User: The target is MxaD protein from Pseudomonadota, possibly one domain of it: MKPMLILTALLFASVSLAHGPTPQKVVETVEIAAPVDRVWNAVKDFGAIAQWNPALAKSESTGGNTTGEKRILHFPNGEQLTEELDAYDPAAHEYTYRLGKDNVKALPASSYSAVLKVKATETGSQIEWKSRLYRGDTGNFPPDELNDEAAVAAMQRFFRAGLDNLKKSLGPLE
The starting antibody Fv is: VH: QITLKESGPTLVKPTQTLTLTCTFSGFSLSSSGIITSWIRQPPGKALEWLALIFGDDTQVNNPSLKSRLTVTKDTSKNQVVLTMTNMDPVDTATYYCARANLVGGFEYWGQGTLVTVSS VL: DIQMTQSPSSLSTSVGDRVTITCRASQGIDDQLAWYQQKPGKAPKLLIYENDPSTSGVASRFSGSGSGTDFTFTISSLQPEDVATYFCQQDYTSSITFGQGTKLEIK

Predicted complex (target, then binder):
């Protein structure tokens, strides 16, 4: 009679090694069965992001899509942060922005920039939304809620919420 | 018109402390999305990164120089100050300040200042 | 620290020629690599990051390719104004390192 093999699963505890902040990257895409111009029209207004990203309670700006324009992002938990437009290229269906006034309770990331771009595909359009970011606590021993993984996960969720909603609202037309 | 300008002494004796100031124009250091850096280049040699300075004033220093480097940020003057102790002739270099930005890398650089360490 | 090794250390070639400069990282850095141009007496100028031009103003003859440990910077058709030193830089870690540079001359 053979003894039963007990598979001991070694729990790999994630060990957060102490290190200075390193750049992190988030890239999210969505394929939408709609023409590029229709998709671009949905996202082109820098200040209107809350109209298509349900991760936000509201968004405010002074209007326009010029370099230096600021937007205030209001999150459902009552926190807010600001972002500033750095480049706007409507012919390329692209804009680039960066964090202005941070708030790690709104988004546990710091010193980030991002690019949103719409490209034509054979079957419609692709939105690519990518960010270069750092964790919310840039010290050597960040708490779990402000470490690299928390920053990446939060930015991924923020991008997916908007992109998934755009896919639903801009999907195939009749 | 974003500009960065290094200022400070061009000649330092061995063992002395170097203090360099970077003055920024065209943007405010109070923006938390801004990351700046000090970088040096010995004559004819590779660039060497010295420090990163984050919007929340956290700094990351090159480990080989960590105990010798102090960086301070004065947002009211829009300045970042490098202090480097115990200078040695091997520290002779052009010292640059720079700003990391948008897509990665250092997009904006000062003109640099050559610091010579000799007796 | 991640060592960045460039080759060649210098290169002399003719206007209109294709120029290739390589950069090797001592460990994988994904595509987190920058290419700079530095003219004598001047600060470095960022040309390429993550194999893309850093701004729309970067001339189309400049390109980057590679990922992991092996990277290539290419000038498709050398121009007189391209005389400079070119170098790579990784920022995959917070301990930033640069290649030693490639001096490019026209002959």
């Amino acid at each position: 009679m053979k003894p039963m093999l007990i598979l001991t699963a070694l729990l790999f505890a994630s060990v957060s090694l102490a290190h200075g902040p390193t750049p992190q990257k988030v890239v999210e895409t969505v394929e939408i069965a709609a023409p590029v111009d229709r998709v671009w029209n949905a996202v082109k207004d820098f200040g209107a992001i809350a109209q298509w990203n349900p991760a936000l309670a509201k968004s405010e700006s002074t209007g326009g899509n010029t370099t230096g324009e600021k937007r205030i992002l209001h999150f459902p938990n009552g926190e807010q942060l600001t972002e500033e437009l750095d480049a706007y290229d409507p012919a390329a269906h692209e804009y680039t922005y960066r964090l202005g006034k941070d708030n790690v309770k709104a988004l546990p990331a710091s010193s980030y920039s991002a690019v949103l771009k719409v490209k034509a595909t054979e079957t419609g359009s692709q939105i690519e939304w990518k960010s270069r970011l750092y964790r919310g606590d840039t010290g050597n021993f960040p708490p779990d809620e402000l470490n690299d993984e928390a920053a990446v996960a939060a930015m991924q969720r923020f991008f997916r919420a908007g992109l998934d909603n755009l896919k639903k609202s801009l999907g195939p037309l009749e | 018109q974003i500009t960065l300008k290094e200022s400070g002494p061009t000649l330092v004796k061995p063992t002395q402390t170097l203090t360099l100031t970077c003055t920024f124009s065209g943007f405010s250091l109070s923006s938390s999305g801004i990351i700046t850096s000090w970088i040096r280049q010995p004559p004819g040699k590779a660039l060497e990164w010295l420090a990163l300075i984050f919007g929340d004033d956290t700094q990351v220093n090159n480990p080989s120089l960590k105990s010798r480097l102090t960086v301070t940020k004065d947002t009211s003057k829009n300045q970042v100050v490098l202090t480097m102790t115990n200078m040695d002739p091997v520290d002779t270099a052009t010292y640059y300040c720079a700003r990391a930005n948008l897509v990665g890398g250092f997009e904006y650089w000062g003109q640099g200042t050559l610091v010579t360490v000799s007796s | 620290d991640i060592q960045m090794t460039q080759s060649p250390s210098s290169l002399s070639t003719s206007v209109g020629d294709r120029v290739t400069i390589t950069c090797r990282a001592s460990q994988g850095i994904d595509d987190q690599l920058a290419w700079y141009q530095q003219k004598p007496g001047k600060a470095p100028k960022l040309l390429i990051y993550e194999n893309d031009p850093s701004t729309s103003g970067v001339a189309s003859r400049f390109s980057g390719s590679g990922s992991g440990t092996d990277f290539t910077f290419t000038i498709s058709s050398l121009q007189p104004e391209d005389v400079a030193t070119y170098f790579c830089q990784q920022d995959y870690t917070s301990s930033i390192t640069f290649g030693q540079g490639t001096k490019l001359e026209i002959k």
Where do they meet?

Advisor: All structures and binding effects here are computed, not measured. H: and L: mark the antibody's heavy and light chains, target residues have no prefix, and each chain is numbered sequentially.

The site spans target strands and loops. CDR-H1 hydrogen-bonds to the backbone of Leu99 and Gly100, CDR-H2 covers Pro21, Tyr134 and Thr138, and CDR-H3 reaches Asp86 and Ser113. Acidic light-chain residues pair with Lys25 and Arg132. Each mutant is compared with the parent, the best design so far.

User: What happens with tryptophan in place of H:Ser32 and tyrosine in place of L:Ser94?

Advisor: Predicted binding is far weaker. H:Ser32 in CDR-H1 hydrogen-bonds to Gly100, Asp102 and Ser111, while L:Ser94 in CDR-L3 grazes Gly20 through Thr22. The mutant cannot be placed reliably, so its contacts are unknown. Either bulky ring might crowd the interface.

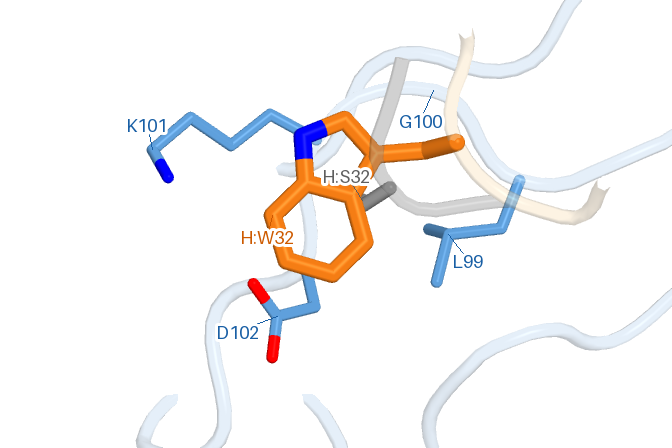
Tryptophan (orange) in place of H:Ser32 (gray), with target Leu99, Gly100 and Asp102 (blue). The close-ups each come from a single predicted structure, whose polar contacts are dashed; the text follows the consensus of the predictions, so the two can differ.

User: And leucine in place of H:Phe54?

Advisor: It ranks far better and becomes the parent. In CDR-H2, phenylalanine lies against Pro21, Tyr134 and Thr138, whereas leucine keeps only Tyr134. However, H:Thr58 now meets Pro21, H:Val103 meets Val115, and H:Arg99 forms a salt bridge with Asp86. The smaller side chain may let the surrounding loops settle closer.

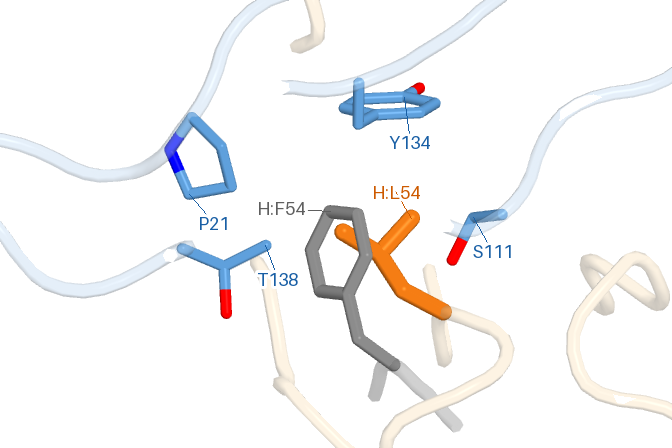
Leucine in place of H:Phe54, with target Pro21, Tyr134 and Thr138.

User: Glutamate in place of L:Gln32, with proline in place of L:Ser95?

Advisor: The pair is expected to hurt. Position L:32 loses its faint touch on Lys25, L:95 has no lasting target contact either way, and H:Val103 leaves Val115. Added charge beside acidic residues or a stiffened CDR-L3 could be responsible.

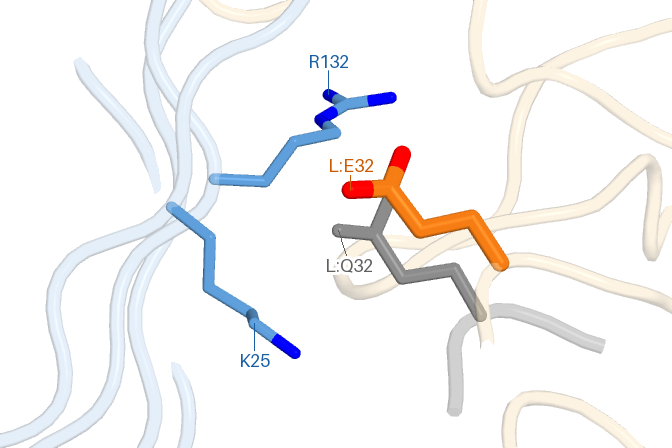
Glutamate in place of L:Gln32, with target Lys25 and Arg132.

User: What about serine in place of H:Asp56?

Advisor: It ranks about the same, so the parent stays. Both side chains hydrogen-bond from CDR-H2 to Thr138, suggesting that the charge is dispensable. H:Leu54 also reaches Thr138, without evident benefit.

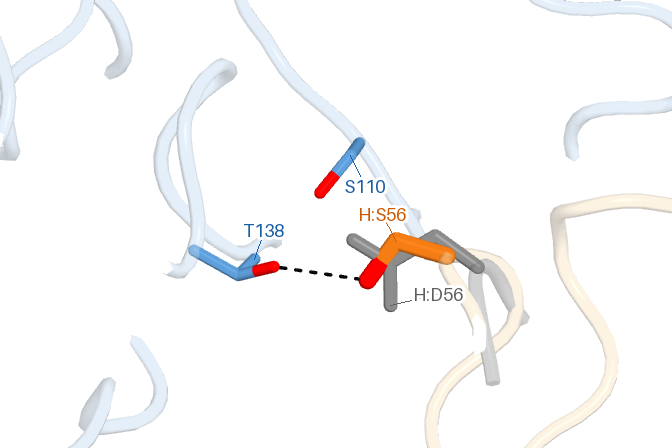
Serine in place of H:Asp56, with target Ser110 and Thr138.

User: Leucine in place of H:Val60?

Advisor: Predicted binding is essentially unchanged, and valine stays. Either hydrophobic side chain rests against Pro21 from CDR-H2. With leucine, H:Thr58 loses Pro21 and H:Ser32 loses its bond to Ser111, at no apparent cost.

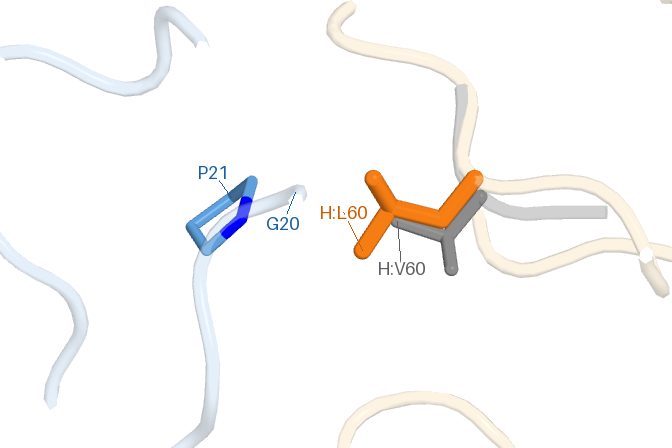
Leucine in place of H:Val60, with target Gly20 and Pro21.

User: Aspartate in place of H:Glu107, plus asparagine in place of L:Gln32?

Advisor: This mutant ranks level with the parent and is set aside. Neither acid at H:107 in CDR-H3 holds a target contact. The asparagine turns a glancing approach to Lys25 into a hydrogen bond, which may merely replace one with water.

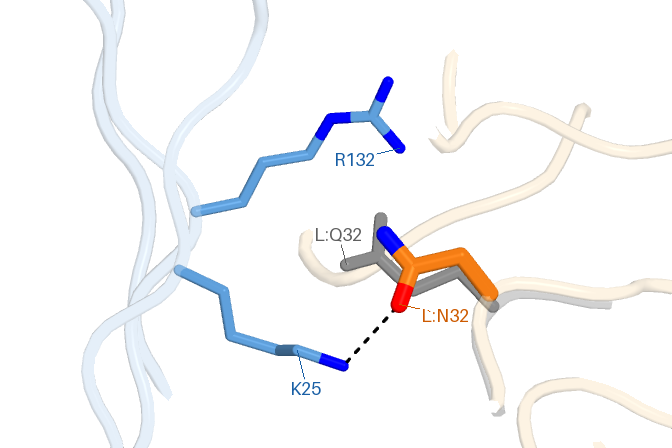
Asparagine in place of L:Gln32, with target Lys25 and Arg132.

User: How about tyrosine in place of L:Gln32?

Advisor: Little change is expected, so glutamine remains. The ring lies against Lys25, which glutamine only brushes, and H:Ser31 switches its hydrogen bond from Glu84 to the Leu99 backbone. This CDR-L1 position seems to accept neutral side chains of different sizes.

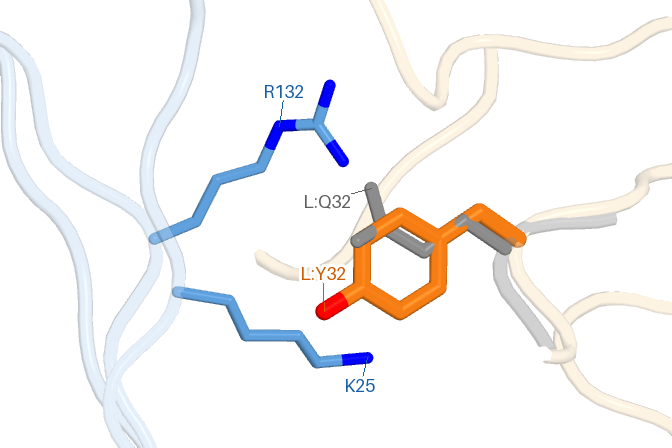
Tyrosine in place of L:Gln32, with target Lys25 and Arg132.

User: Threonine in place of H:Ile34?

Advisor: The ranking hardly moves, and isoleucine stays. It presses against Arg98 from CDR-H1, while the smaller threonine scarcely reaches it. H:Leu102 also leaves Asp86, and H:Val103 leaves Val115. The contacts do not explain why these losses are tolerated.

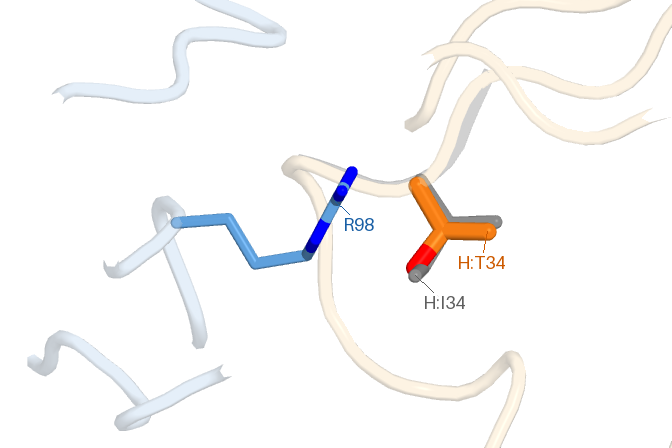
Threonine in place of H:Ile34, with target Arg98.

User: Asparagine in place of H:Asp56?

Advisor: Predicted binding is similar, leaving the parent in place. Like serine, the neutral amide preserves the hydrogen bond to Thr138. CDR-H1 sheds contacts with Glu84, Arg98 and Leu99 without a clear penalty.

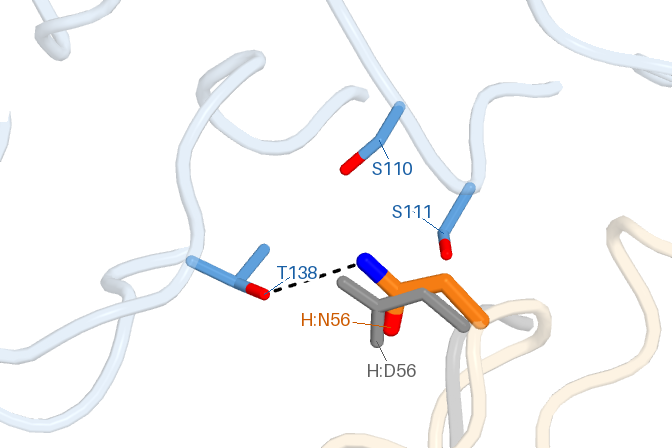
Asparagine in place of H:Asp56, with target Ser110, Ser111 and Thr138.

User: Phenylalanine in place of L:Thr93?

Advisor: It is expected to be neutral and is not kept. Threonine in CDR-L3 skims Pro23, and the ring only skims Thr22 and Pro23, probably burying little surface. Elsewhere, H:Leu54 gains Thr138 while heavy-chain contacts with Pro21, Ser111 and Lys130 drop away.

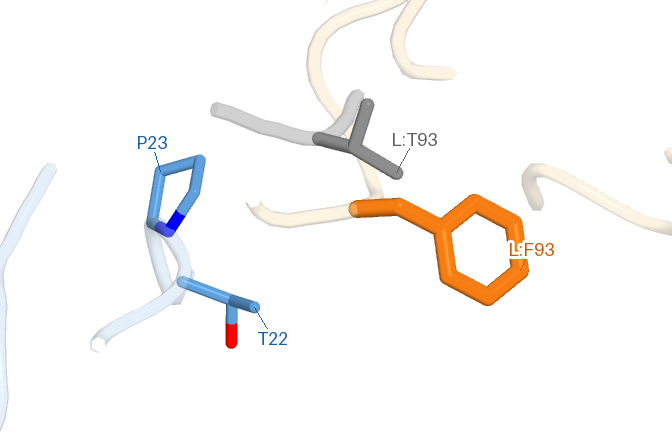
Phenylalanine in place of L:Thr93, with target Thr22 and Pro23.

User: Tyrosine in place of H:Leu54, together with glutamate in place of L:Asp91?

Advisor: This ranks far worse. Tyrosine keeps Tyr134 and both touches Pro21 and hydrogen-bonds to its backbone, but H:Thr58 and H:Val60 lose that proline. Glutamate in CDR-L3 retains the salt bridge to Arg132. Given the phenylalanine result, a ring at H:54 may obstruct its neighbours, though the longer acid could also contribute.

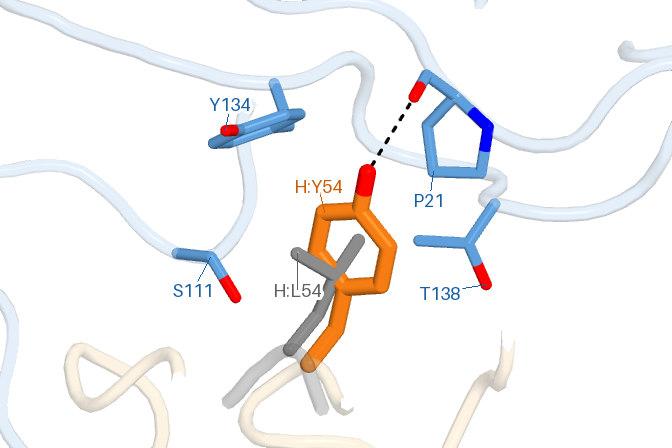
Tyrosine in place of H:Leu54, with target Pro21, Tyr134 and Thr138.

User: Proline in place of H:Thr36?

Advisor: This mutation is expected to help, and it joins H:Leu54 in the parent. Neither residue makes a lasting target contact. H:Leu102 leaves Asp86, H:Val103 leaves Val115, and H:Glu107 approaches the like-charged Asp86, so the contacts do not explain the gain. Proline might hold CDR-H1 in a useful shape.

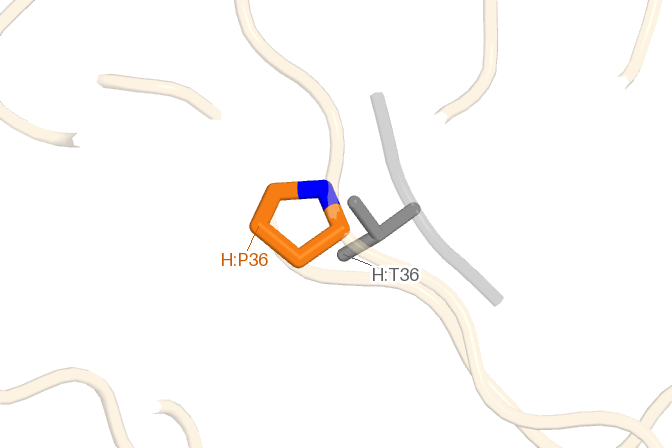
Proline in place of H:Thr36, with no target residue close enough to draw.

User: Leucine in place of H:Val60, now with serine in place of H:Gly104?

Advisor: Predicted binding is stronger, and both are carried forward. Leucine spans Pro21 and Tyr134, where valine meets only Pro21. Position H:104 stays off the target, but its CDR-H3 neighbours engage: H:Asn101 rests on Ser113 and the H:Leu102 backbone bonds to Arg132. H:Glu107 also moves away from Asp86.

Leucine alone is neutral in an earlier parent, so the gain may involve serine reshaping the loop, but neither mutation is isolated in this background.

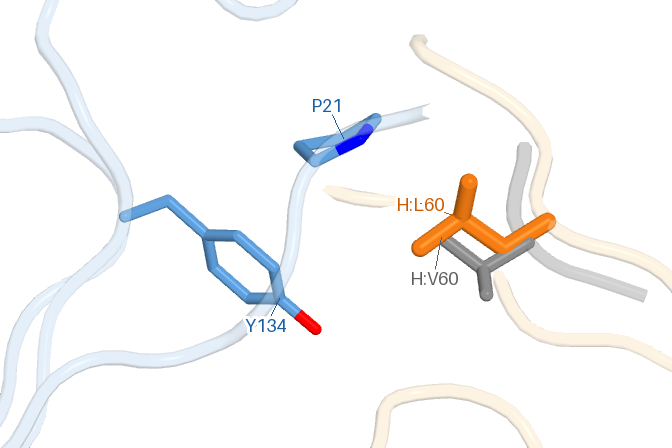
Leucine in place of H:Val60, with target Pro21 and Tyr134.

User: Tyrosine in place of L:Asp31?

Advisor: It ranks alongside the parent and is not adopted. The CDR-L1 aspartate's salt bridge to Lys25 disappears, and tyrosine finds no stable partner. Neighbouring L:Asp30 takes over the bridge, which probably compensates.

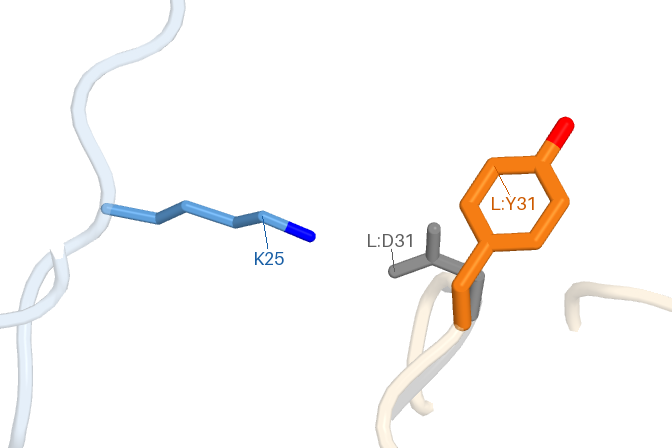
Tyrosine in place of L:Asp31, with target Lys25.

User: Asparagine in place of H:Ser32?

Advisor: Predicted binding holds steady, so serine stays. The backbone pairing with Leu99 and Gly100 survives. The side chain bonds to the backbone of Ser111 instead of Gly100 and also touches Asp102. A modest polar residue seems to fit here.

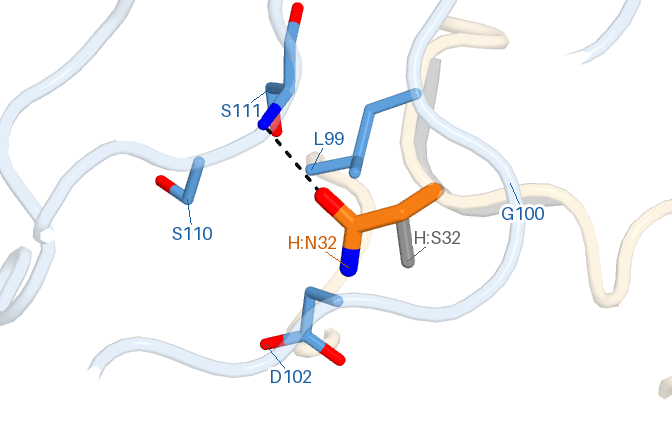
Asparagine in place of H:Ser32, with target Leu99, Gly100, Asp102 and Ser111.

User: Glutamate in place of L:Thr93?

Advisor: No real effect is expected, and threonine remains. Both only graze Pro23. As with phenylalanine, the position seems too peripheral to matter much.

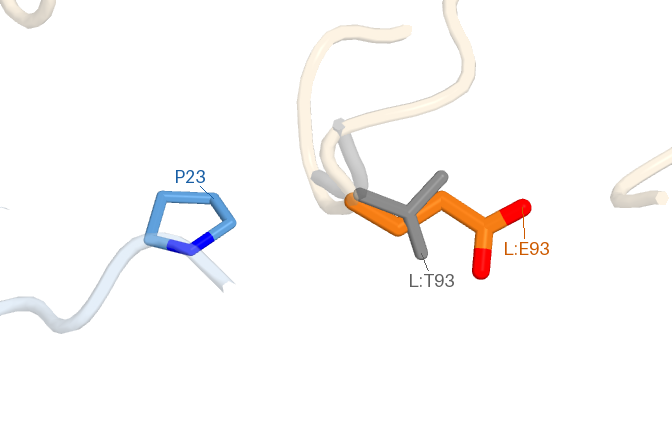
Glutamate in place of L:Thr93, with target Pro23.

User: And asparagine in place of H:Asp56 in this parent?

Advisor: Again it ranks about the same and is not kept. The Thr138 hydrogen bond persists. H:Ser32 trades its Leu99 contacts for a bond to Asp102, and H:Gly55 loses its bond to Ser111.

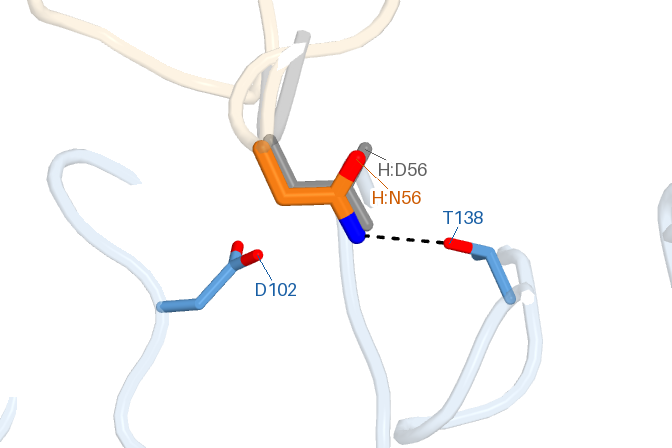
Asparagine in place of H:Asp56, with target Asp102 and Thr138.

User: Which design ranks best overall?

Advisor: The one carrying H:Pro36, H:Leu54, H:Leu60 and H:Ser104, whose predicted binding is far stronger than the start's, with a confidently modelled interface: VH: QITLKESGPTLVKPTQTLTLTCTFSGFSLSSSGIIPSWIRQPPGKALEWLALILGDDTQLNNPSLKSRLTVTKDTSKNQVVLTMTNMDPVDTATYYCARANLVSGFEYWGQGTLVTVSS VL: DIQMTQSPSSLSTSVGDRVTITCRASQGIDDQLAWYQQKPGKAPKLLIYENDPSTSGVASRFSGSGSGTDFTFTISSLQPEDVATYFCQQDYTSSITFGQGTKLEIK

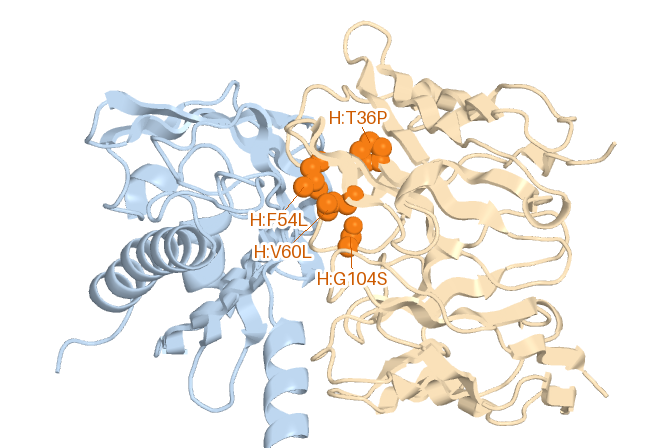
The final complex, with the target pale blue, the antibody pale orange and side chains that differ from the start as orange spheres.

User: What does this target want from a binder?

Advisor: The predictions favor aliphatic side chains against Pro21 and Tyr134, most clearly leucine at H:54. They also favor proline at H:36, and leucine at H:60 paired with serine at H:104, so positions that never touch the target deserve attention. Thr138 accepts aspartate, asparagine or serine as its hydrogen-bond partner at H:56.

In the best model, CDR-H1 pairs with the Leu99 and Gly100 backbone, with a small polar residue at H:32. Hydrophobic H:Leu102 and H:Val103 cover the strands around Arg132, and H:Arg99 pairs with Asp86. Acids at L:31, L:50 and L:91 meet the basic patch of Lys25, Lys130 and Arg132, although L:Asp30 can stand in for L:Asp31.

The predictions argue against an aromatic ring at H:54. They also disfavor large rings at H:32 and L:94 together, and glutamate at L:32 with proline at L:95, without showing which member of each pair is responsible.